A tyrosine on a β-strand, set between a glutamate and an arginine, marks the site on this YutD family protein from the Terrabacteria group. Around it lie charged and hydrophobic side chains from strands, loops and helices. The binder is an antibody Fv.

Target sequence, possibly one domain of the protein: MIIVNGKVFELVKEYREAFNEQVFREKYTEALDKYDVIVGDISSNILRLKGFTTKDPTSPNYVKNIPDYINESCNYNCPYFILKRVKNNE

Starting binder: VH: QVQLVQSGAEVKKPGASVKVSCKASGYTFDKFDISWVRQAPGQGIEWMGWISPYLGLTNYAQKVQGRVTMTTDRSTSTAYMDLRSLRSDDTAVYYCARENTINSPDNEEAYGMDVWGQGTTVTVSS VL: DVVMTQSPLSLPVTLGQPASISCRSSQSLQDSSGNNYLNWFQQRPGQSPRRLIYKGTNRASGVPDRFSGSGSGTDFTLKISRVEAEDVGFYYCMQDFSTEKTFGGGTKVEIK

This is the structural model for those sequences.
Amino acid sequence: MIIVNGKVFELVKEYREAFNEQVFREKYTEALDKYDVIVGDISSNILRLKGFTTKDPTSPNYVKNIPDYINESCNYNCPYFILKRVKNNE
Amino acid sequence: QVQLVQSGAEVKKPGASVKVSCKASGYTFDKFDISWVRQAPGQGIEWMGWISPYLGLTNYAQKVQGRVTMTTDRSTSTAYMDLRSLRSDDTAVYYCARENTINSPDNEEAYGMDVWGQGTTVTVSS
Amino acid sequence: DVVMTQSPLSLPVTLGQPASISCRSSQSLQDSSGNNYLNWFQQRPGQSPRRLIYKGTNRASGVPDRFSGSGSGTDFTLKISRVEAEDVGFYYCMQDFSTEKTFGGGTKVEIK
Repeated sequence: MIIVNGKVFELVKEYREAFNEQVFREKYTEALDKYDVIVGDISSNILRLKGFTTKDPTSPNYVKNIPDYINESCNYNCPYFILKRVKNNE
Repeated sequence: QVQLVQSGAEVKKPGASVKVSCKASGYTFDKFDISWVRQAPGQGIEWMGWISPYLGLTNYAQKVQGRVTMTTDRSTSTAYMDLRSLRSDDTAVYYCARENTINSPDNEEAYGMDVWGQGTTVTVSS
Repeated sequence: DVVMTQSPLSLPVTLGQPASISCRSSQSLQDSSGNNYLNWFQQRPGQSPRRLIYKGTNRASGVPDRFSGSGSGTDFTLKISRVEAEDVGFYYCMQDFSTEKTFGGGTKVEIK
């Protein structure tokens, strides 16, 4: 479980050791607060974070767009991870 | 004990579809992907794609893109692979395999395709 | 596509003697942390594949210590230090570095 800014996340997919908790905390911003899924990718040695949602199929950030994001926006064999928000209980 | 148990052998005609099931037990189904591969008689192994049950995400090999659909039923811990528009060269043994892409010091051995189903023979002939 | 090339295609061995199988990839399978995304599988006659080695060198649980993996980057080797009768079958390398996983063509191990 990962806790950042009072929010709890679970790592649900990691490709090529992409996830570093400290770097994730450093890159996390309040702009991501409205999303329940976060994709991180490492392109040109820089971690990028993008928020996705499970709740609105019409959103350009709907979770079914994650594979297209990775394939189009990541470099070939880009390391990436996916976090899912879990209940905020405390 | 971790197990993947697949549905039985199928004989199909060209143009038909086949749906192979893969029932998982002995682990938390949502924590791992299921990959599907096939092996034609006397030949090597070809990866077909994976499905991630937790978010319903799929990634298909380009060779079968458009003809394959992978699904899960999380309530029964079962994965399905539906291959349509069958041809004679789809004759193969189809396997499901559990896959973990998360590197974890606590369970590093689970990484990759660590557990395989027994295989399902699909024969496509006139 | 990452192309995986195995050699030899057929490997007749004498019981108790060592065996060595080579796997070469068309591009590096090593990440920036030094992990090599190369796996070895054994398929005994009439059985599904069984994982022997993961991440290039790590022996899976229940795999005898006569099996070892070595190599990095593009060149990998599976060794059997003393071949036993139960080792007959096909051996496959597989890369999971890229999103499209690919297998080597296989090596048939048989007893002379």

Every structure and binding effect described here is a computational prediction, with nothing measured. Numbering runs sequentially along each chain. Binder residues carry VH or VL, and all others belong to the target. Each round mutates the current lead, which at first is the starting binder.

## Round 1

VH T101, in CDR-H3, hydrogen-bonds to the backbone of target E14. Is VH T101P predicted to strengthen or weaken binding?

Result: Neither; predicted binding stays about the same, and the current lead stands. The antibody adopts a different pose, with the proline against target K64, so the new arrangement may offset the lost bond.

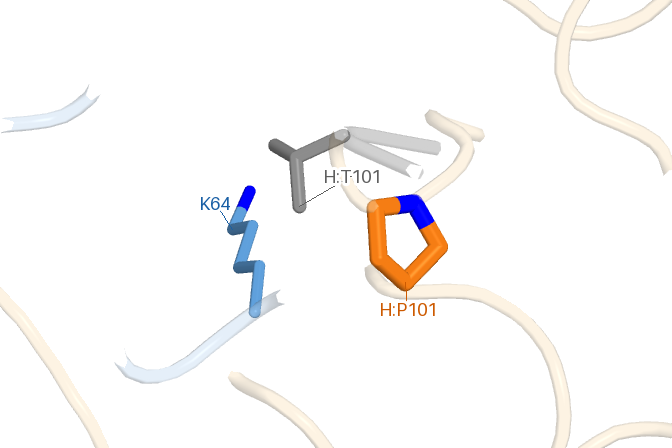
VH T101P near target K64, with the old binder laid onto the new pose; in close-ups the old side chain is gray, the new one orange and target residues blue. These views use one predicted model apiece and draw its polar contacts as dashes; the text goes by what most predictions agree on, which may be fewer bonds.

## Round 2

VH T58 grazes target P67, and VL T99 makes a backbone hydrogen bond with Y15. Any binding benefit from VH T58V/VL T99N?

Result: No predicted benefit or harm, so the current lead stays. The valine also just grazes P67, the asparagine only brushes Y15, N77 and Y80, and VH I102 loses touch with K13. These small losses seem to cost little.

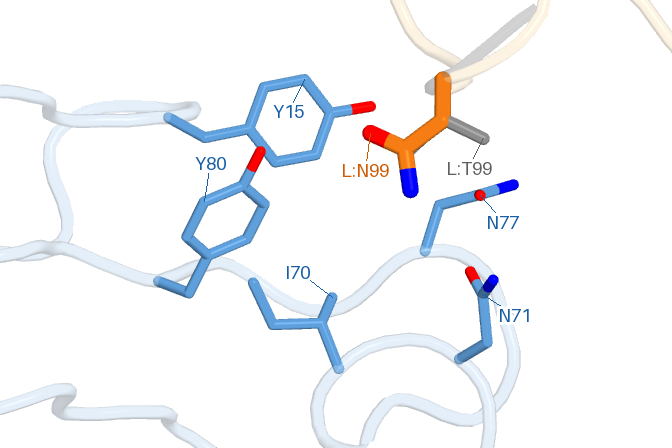
VL T99N with target Y15, N77 and Y80.

## Round 3

VH L55, in CDR-H2, rests against target V37 and K84. What is the net effect of VH L55A on binding?

Result: A large predicted loss, with no reliable placement on the target. Alanine is probably too short to cover the valine and the hydrocarbon stem of the lysine. The leucine stays.

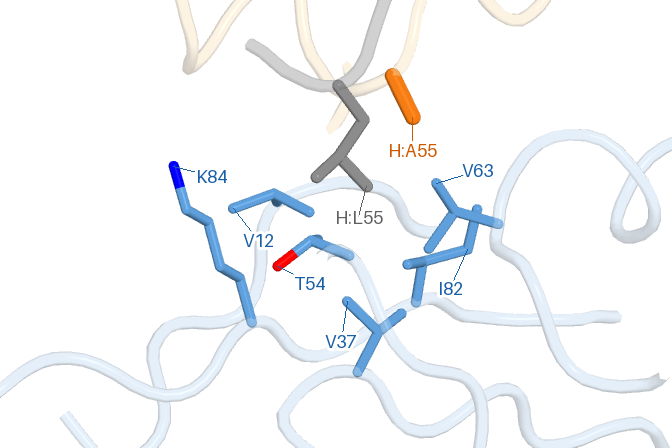
VH L55A among target V12, V37, I82 and K84.

## Round 4

VH Y54 lies against target V12 and K84, and VH L57 against I66. Does VH Y54N/L57K gain or lose affinity?

Result: Predicted affinity falls sharply, the pose is uncertain, and the pair is dropped. Lysine may sit poorly beside hydrophobic I66, or asparagine may offer nothing in exchange for the ring's contacts. Neither mutation can be singled out.

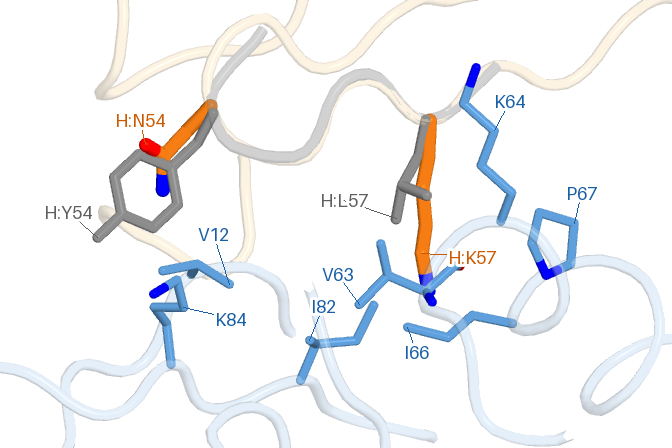
VH Y54N/L57K laid onto the earlier design's pose, near target V12, I66 and K84.

## Round 5

VL F97, in CDR-L3, leans on target R16 and makes a backbone hydrogen bond with Y15. Is VL F97G a help, a hindrance or neither?

Result: Neither, in the prediction, and the current lead is kept. Glycine makes only glancing contact with Y15, R16 and N77, which suggests that the ring is dispensable here.

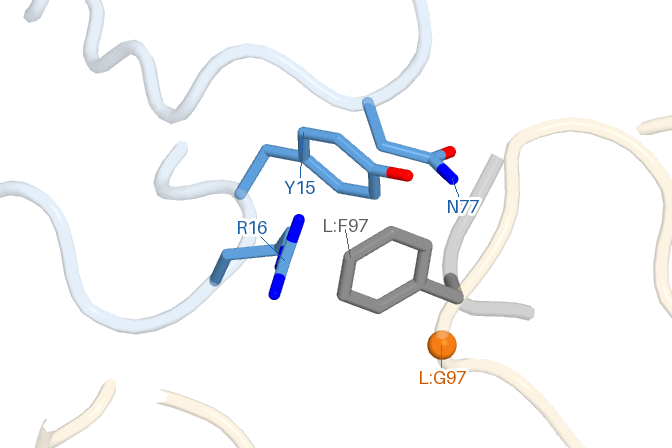
VL F97G with target Y15, R16 and N77.

## Round 6

VH I102 lies along the target strand from L11 to E14, and VL Y37 rests against R16. Is VH I102D/VL Y37K worth making?

Result: Probably not; predicted binding falls steeply and no dependable pose emerges. Aspartate puts a charge in place of a snug hydrophobic contact, while lysine brings positive charge toward an arginine. Either could be responsible.

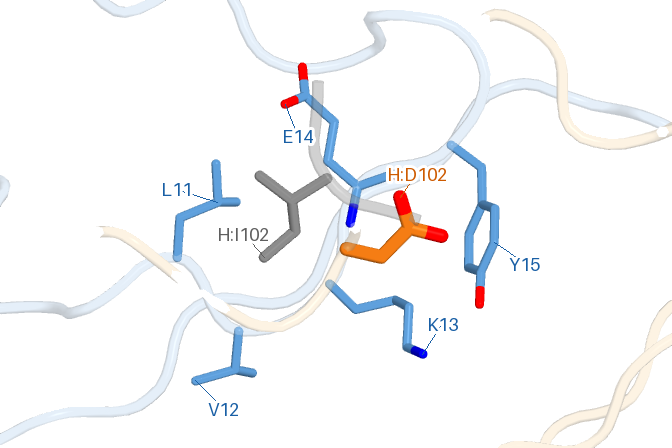
VH I102D beside target L11 through Y15.

## Round 7

VH T101 bonds to the backbone of target E14, while VL F97 meets Y15 and R16. Is VH T101I/VL F97L predicted to strengthen or weaken binding?

Result: Predicted to weaken it greatly, leaving the pose unresolved and the current lead in place. Proline and glycine were tolerated at these respective positions, so lost contacts alone are a poor explanation. One of the new branched side chains may fit badly.

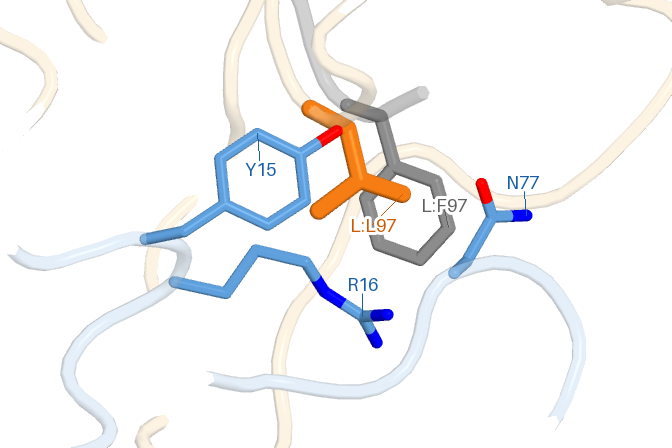
VL F97L laid onto the earlier design's pose, near target Y15, R16 and N77.

## Round 8

VH Y54 contacts target V12 and K84, and VL T99 has its backbone bond with Y15. Any binding benefit from VH Y54E/VL T99Y?

Result: Yes, a predicted benefit, and this variant becomes the current lead. The glutamate forms a salt bridge with K84, though it also approaches the like charge of E10. The tyrosine nestles against Y15, I70, N77 and Y80, makes backbone hydrogen bonds with Y15 and N77, and bonds to the backbone of C78. VH L55 shifts from V37 and K84 to I82. Both the charge pairing and the broader aromatic contact could contribute.

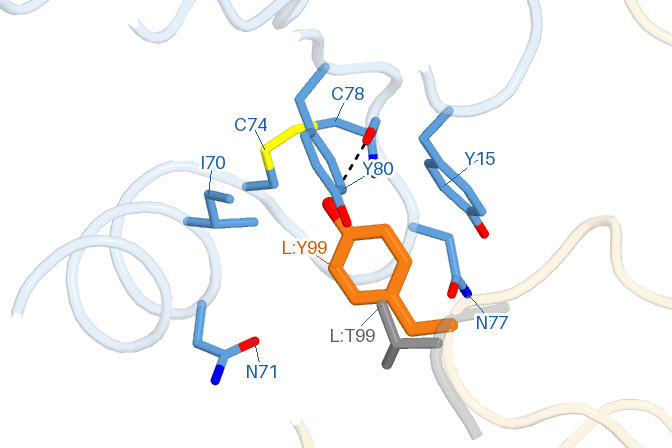
VL T99Y among target Y15, I70, N77, C78 and Y80.

## Round 9

VH W50 lies against target K13. VL F97 leans on R16 and now makes backbone bonds with Y15 and R16. What is the net effect of VH W50K/VL F97L?

Result: A large predicted loss without a credible pose, so neither is kept. Lysine facing K13 is likely to be repelled, but VL F97L also featured in the loss in round 7 and may share the blame.

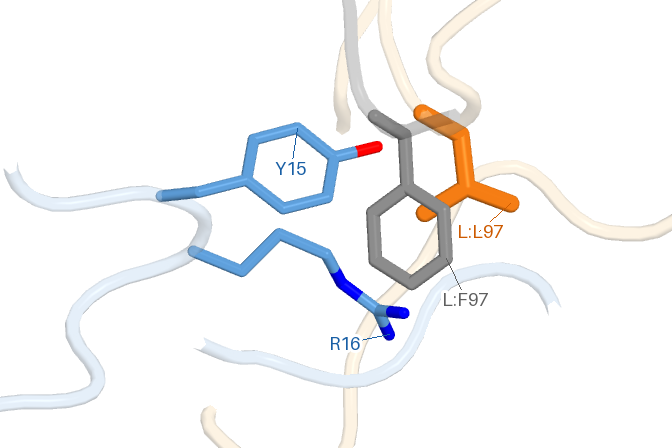
VL F97L with target Y15 and R16.

## Round 10

VH I102 sits against target L11, V12 and K13. Does VH I102W gain or lose affinity?

Result: It loses much of its predicted affinity and cannot be placed reliably. Tryptophan is probably too bulky for the space along the strand, so hydrophobicity alone seems insufficient. Isoleucine stays.

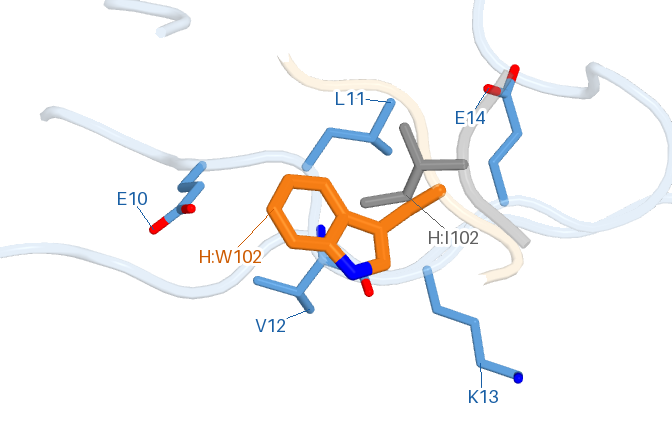
VH I102W beside target E10 through E14.

## Round 11

VH S52, in CDR-H2, has no lasting contact with the target. Is VH S52L a help, a hindrance or neither?

Result: A large predicted help, making this the current lead. The leucine lightly touches target V12 and K13, VH L55 returns from I82 to K84, and framework residue VH R74 comes near the like charge of K84. Such light contact hardly explains the size of the gain, although leucine may fill a gap and steady the loop.

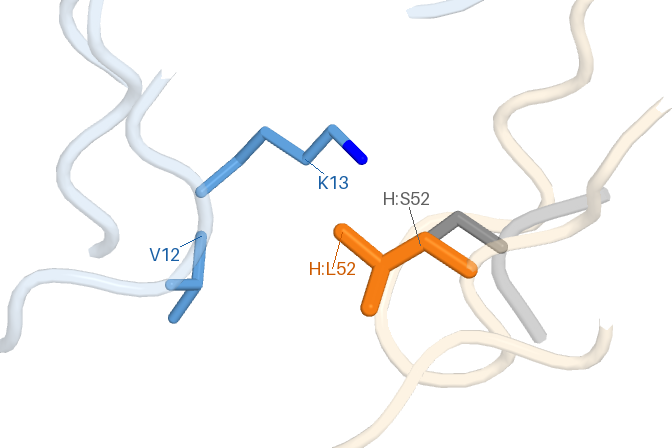
VH S52L with target V12 and K13.

## Round 12

VH T58 grazes target P67, and VL S98 makes a backbone hydrogen bond with Y15. Is VH T58L/VL S98Y worth making?

Result: Probably not; binding is predicted to fall, and the pair is set aside. The leucine still only grazes P67, while the tyrosine keeps the backbone bond and adds contact with N77. The contacts do not explain the decline.

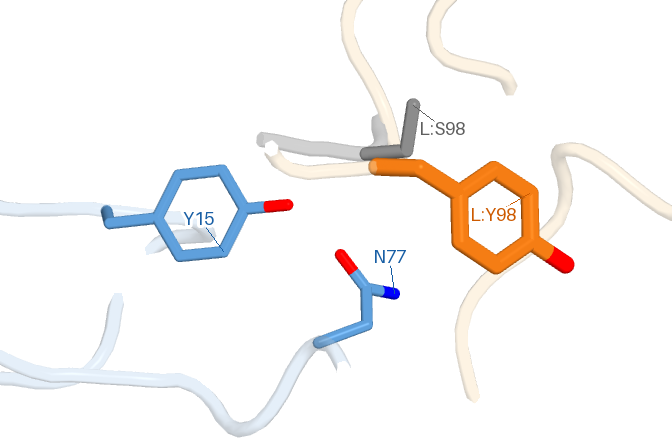
VL S98Y with target Y15 and N77.

## Round 13

VH D33 forms a salt bridge with target K13, and VL Y37 rests against R16. Is VH D33I/VL Y37Q predicted to strengthen or weaken binding?

Result: Predicted to weaken it severely, with no trustworthy pose, so the current lead holds. Isoleucine cannot balance the charge of K13, and glutamine offers R16 no aromatic face. Either loss could matter.

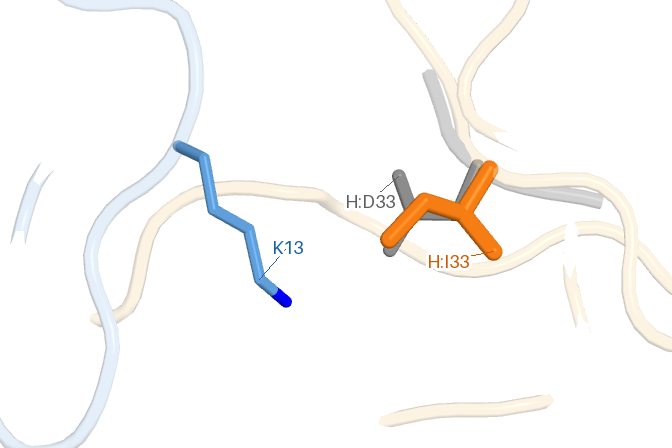
VH D33I beside target K13.

## Round 14

VL Y37 contacts target R16, while VL Y99 sits among Y15, I70, N77 and Y80 and bonds to the backbone of C78. Any binding benefit from VL Y37K/Y99F?

Result: None; the pair is a serious predicted liability and is discarded. The lysine finds no stable partner. Phenylalanine still meets Y15, N77 and Y80, but loses I70 and the hydrogen bonds. VH T101 and VH N103 lose their bonds to E14, and VH L55 leaves K84. A new bond from VL S33 to E17 apparently cannot offset this widespread loosening.

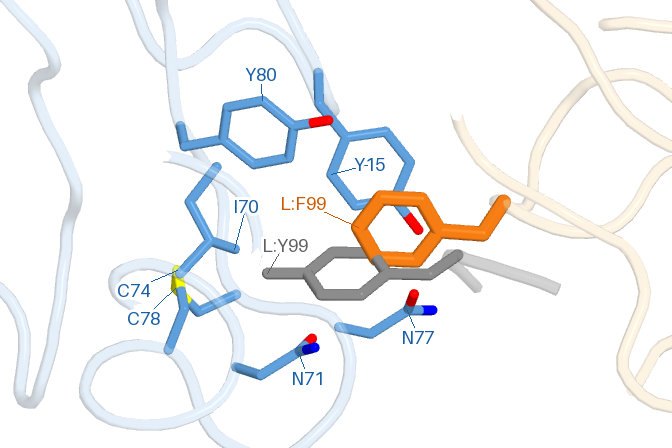
VL Y99F among target Y15, I70, N77, C78 and Y80.

## Round 15

VH W50 lies against target K13, and VL Y37 against R16. What is the net effect of VH W50F/VL Y37H?

Result: A large predicted loss, leaving the current lead unchanged. Phenylalanine keeps contact with K13, but histidine has no steady hold on the target. VL S33 again bonds to E17, while VH T101 and VH N103 release E14, and VH N103 no longer leans on E17. The resemblance to round 14 points toward the loss of VL Y37, without isolating it.

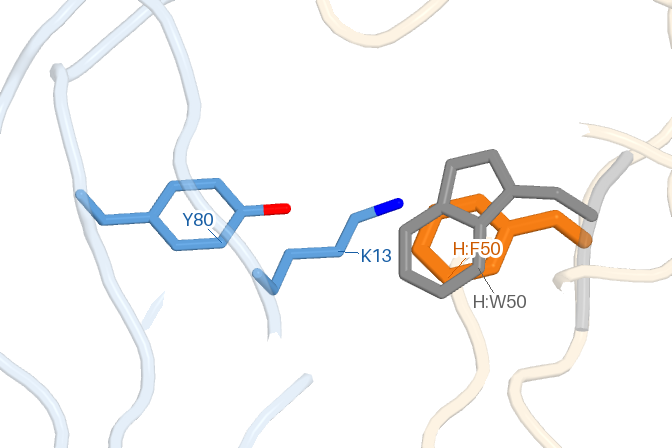
VH W50F with target K13 and Y80.

## Round 16

VH T101 still bonds to the backbone of target E14. In the current lead, does VH T101P gain or lose affinity?

Result: Neither gain nor loss is predicted, and threonine stays. Proline rests against K13, and both it and VH N103 pair backbone to backbone with E14. VH P105 meets E17, but VH I102 leaves K13 and VH N103 loses its bond to E17. The loop seems to trade one set of contacts for a comparable one.

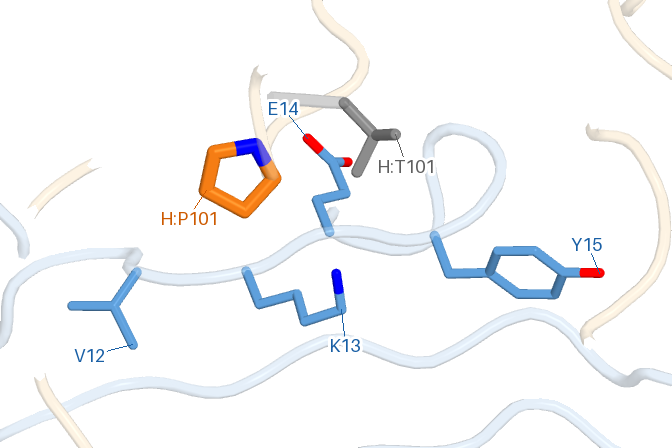
VH T101P beside target V12 through Y15.

## Round 17

VH L55 covers target V37 and K84, and VL F97 meets Y15 and R16. Is VH L55N/VL F97L a help, a hindrance or neither?

Result: A major predicted hindrance with no settled pose, so both are dropped. Polar asparagine probably covers this patch poorly, in keeping with the alanine result. However, VL F97L has accompanied a large loss each time, so the cause remains ambiguous.

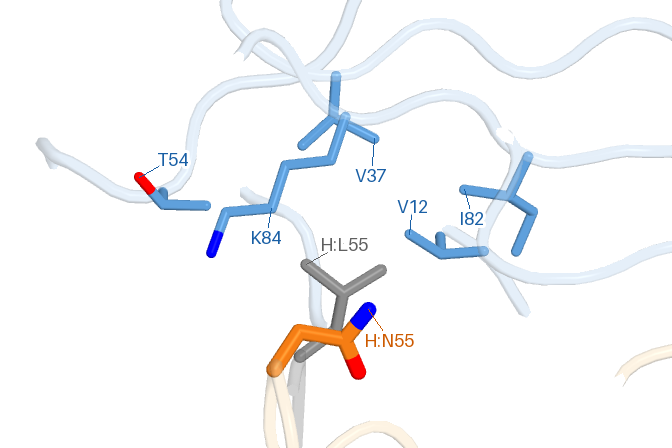
VH L55N laid onto the earlier design's pose, near target V37, I82 and K84.

## Round 18

VH L57 rests against target I66 and P67, and VH T58 grazes P67. Is VH L57I/T58A worth making?

Result: Probably, yes. A gain in binding is predicted, and both mutations enter the current lead. Isoleucine adds V63 to the contacts with I66 and P67, while alanine still grazes P67. VH G56 gains a backbone hydrogen bond with K64, and VH N59 bonds to N71. Together the mutations may seat CDR-H2 more closely against this helical surface.

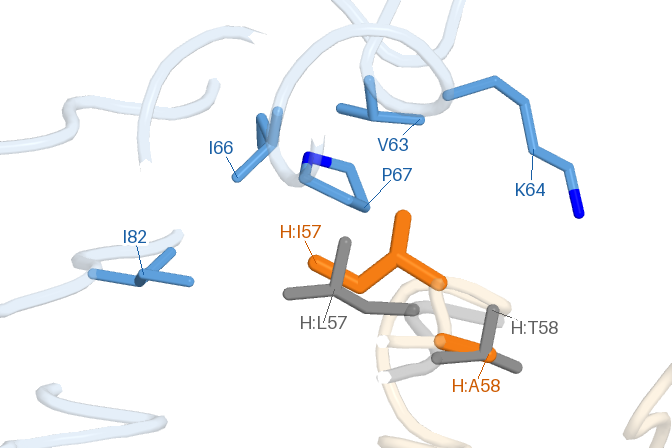
VH L57I/T58A with target V63, K64, I66 and P67.

## What the target wants

The best design carries VH S52L/Y54E/L57I/T58A and VL T99Y. It is predicted to bind far better than the starting binder, and its interface is modelled with confidence.

Final binder: VH: QVQLVQSGAEVKKPGASVKVSCKASGYTFDKFDISWVRQAPGQGIEWMGWILPELGIANYAQKVQGRVTMTTDRSTSTAYMDLRSLRSDDTAVYYCARENTINSPDNEEAYGMDVWGQGTTVTVSS VL: DVVMTQSPLSLPVTLGQPASISCRSSQSLQDSSGNNYLNWFQQRPGQSPRRLIYKGTNRASGVPDRFSGSGSGTDFTLKISRVEAEDVGFYYCMQDFSYEKTFGGGTKVEIK

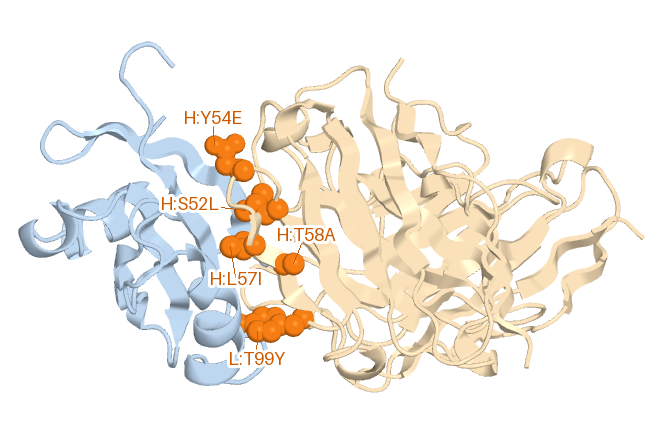
The whole final complex, with the target pale blue, the binder pale orange and side chains that differ from the start as orange spheres.

The predictions favor medium-sized aliphatic side chains at VH 52 beside target K13, VH 55 over V37 and K84, and VH 102 along L11 to K13. Single mutations support each of these. Isoleucine at VH 57, paired with alanine at VH 58, suits the helical patch of V63, I66 and P67.

The other preferences rest on paired mutations or modelled contacts. Target K13 is met by acidic VH D33 and aromatic VH W50, K84 by VH E54, and E10 by VH K31. Tyrosine is favored at VL 37 against R16, and at VL 99, where the ring lies among Y15, I70 and Y80 and the hydroxyl can reach the backbone of C78. Backbone bonds from CDR-L3 to Y15 and from VH N103 to E14 help hold the strand.

Proline at VH 101 and glycine at VL 97 are tolerated without predicted gain. The predictions argue most directly against shrinking VH L55 or enlarging VH I102. They also counsel against replacing VL Y37, putting leucine at VL 97, removing the acid at VH 33, or placing new charges against hydrophobic patches or like charges, though each of these is tested only alongside another mutation.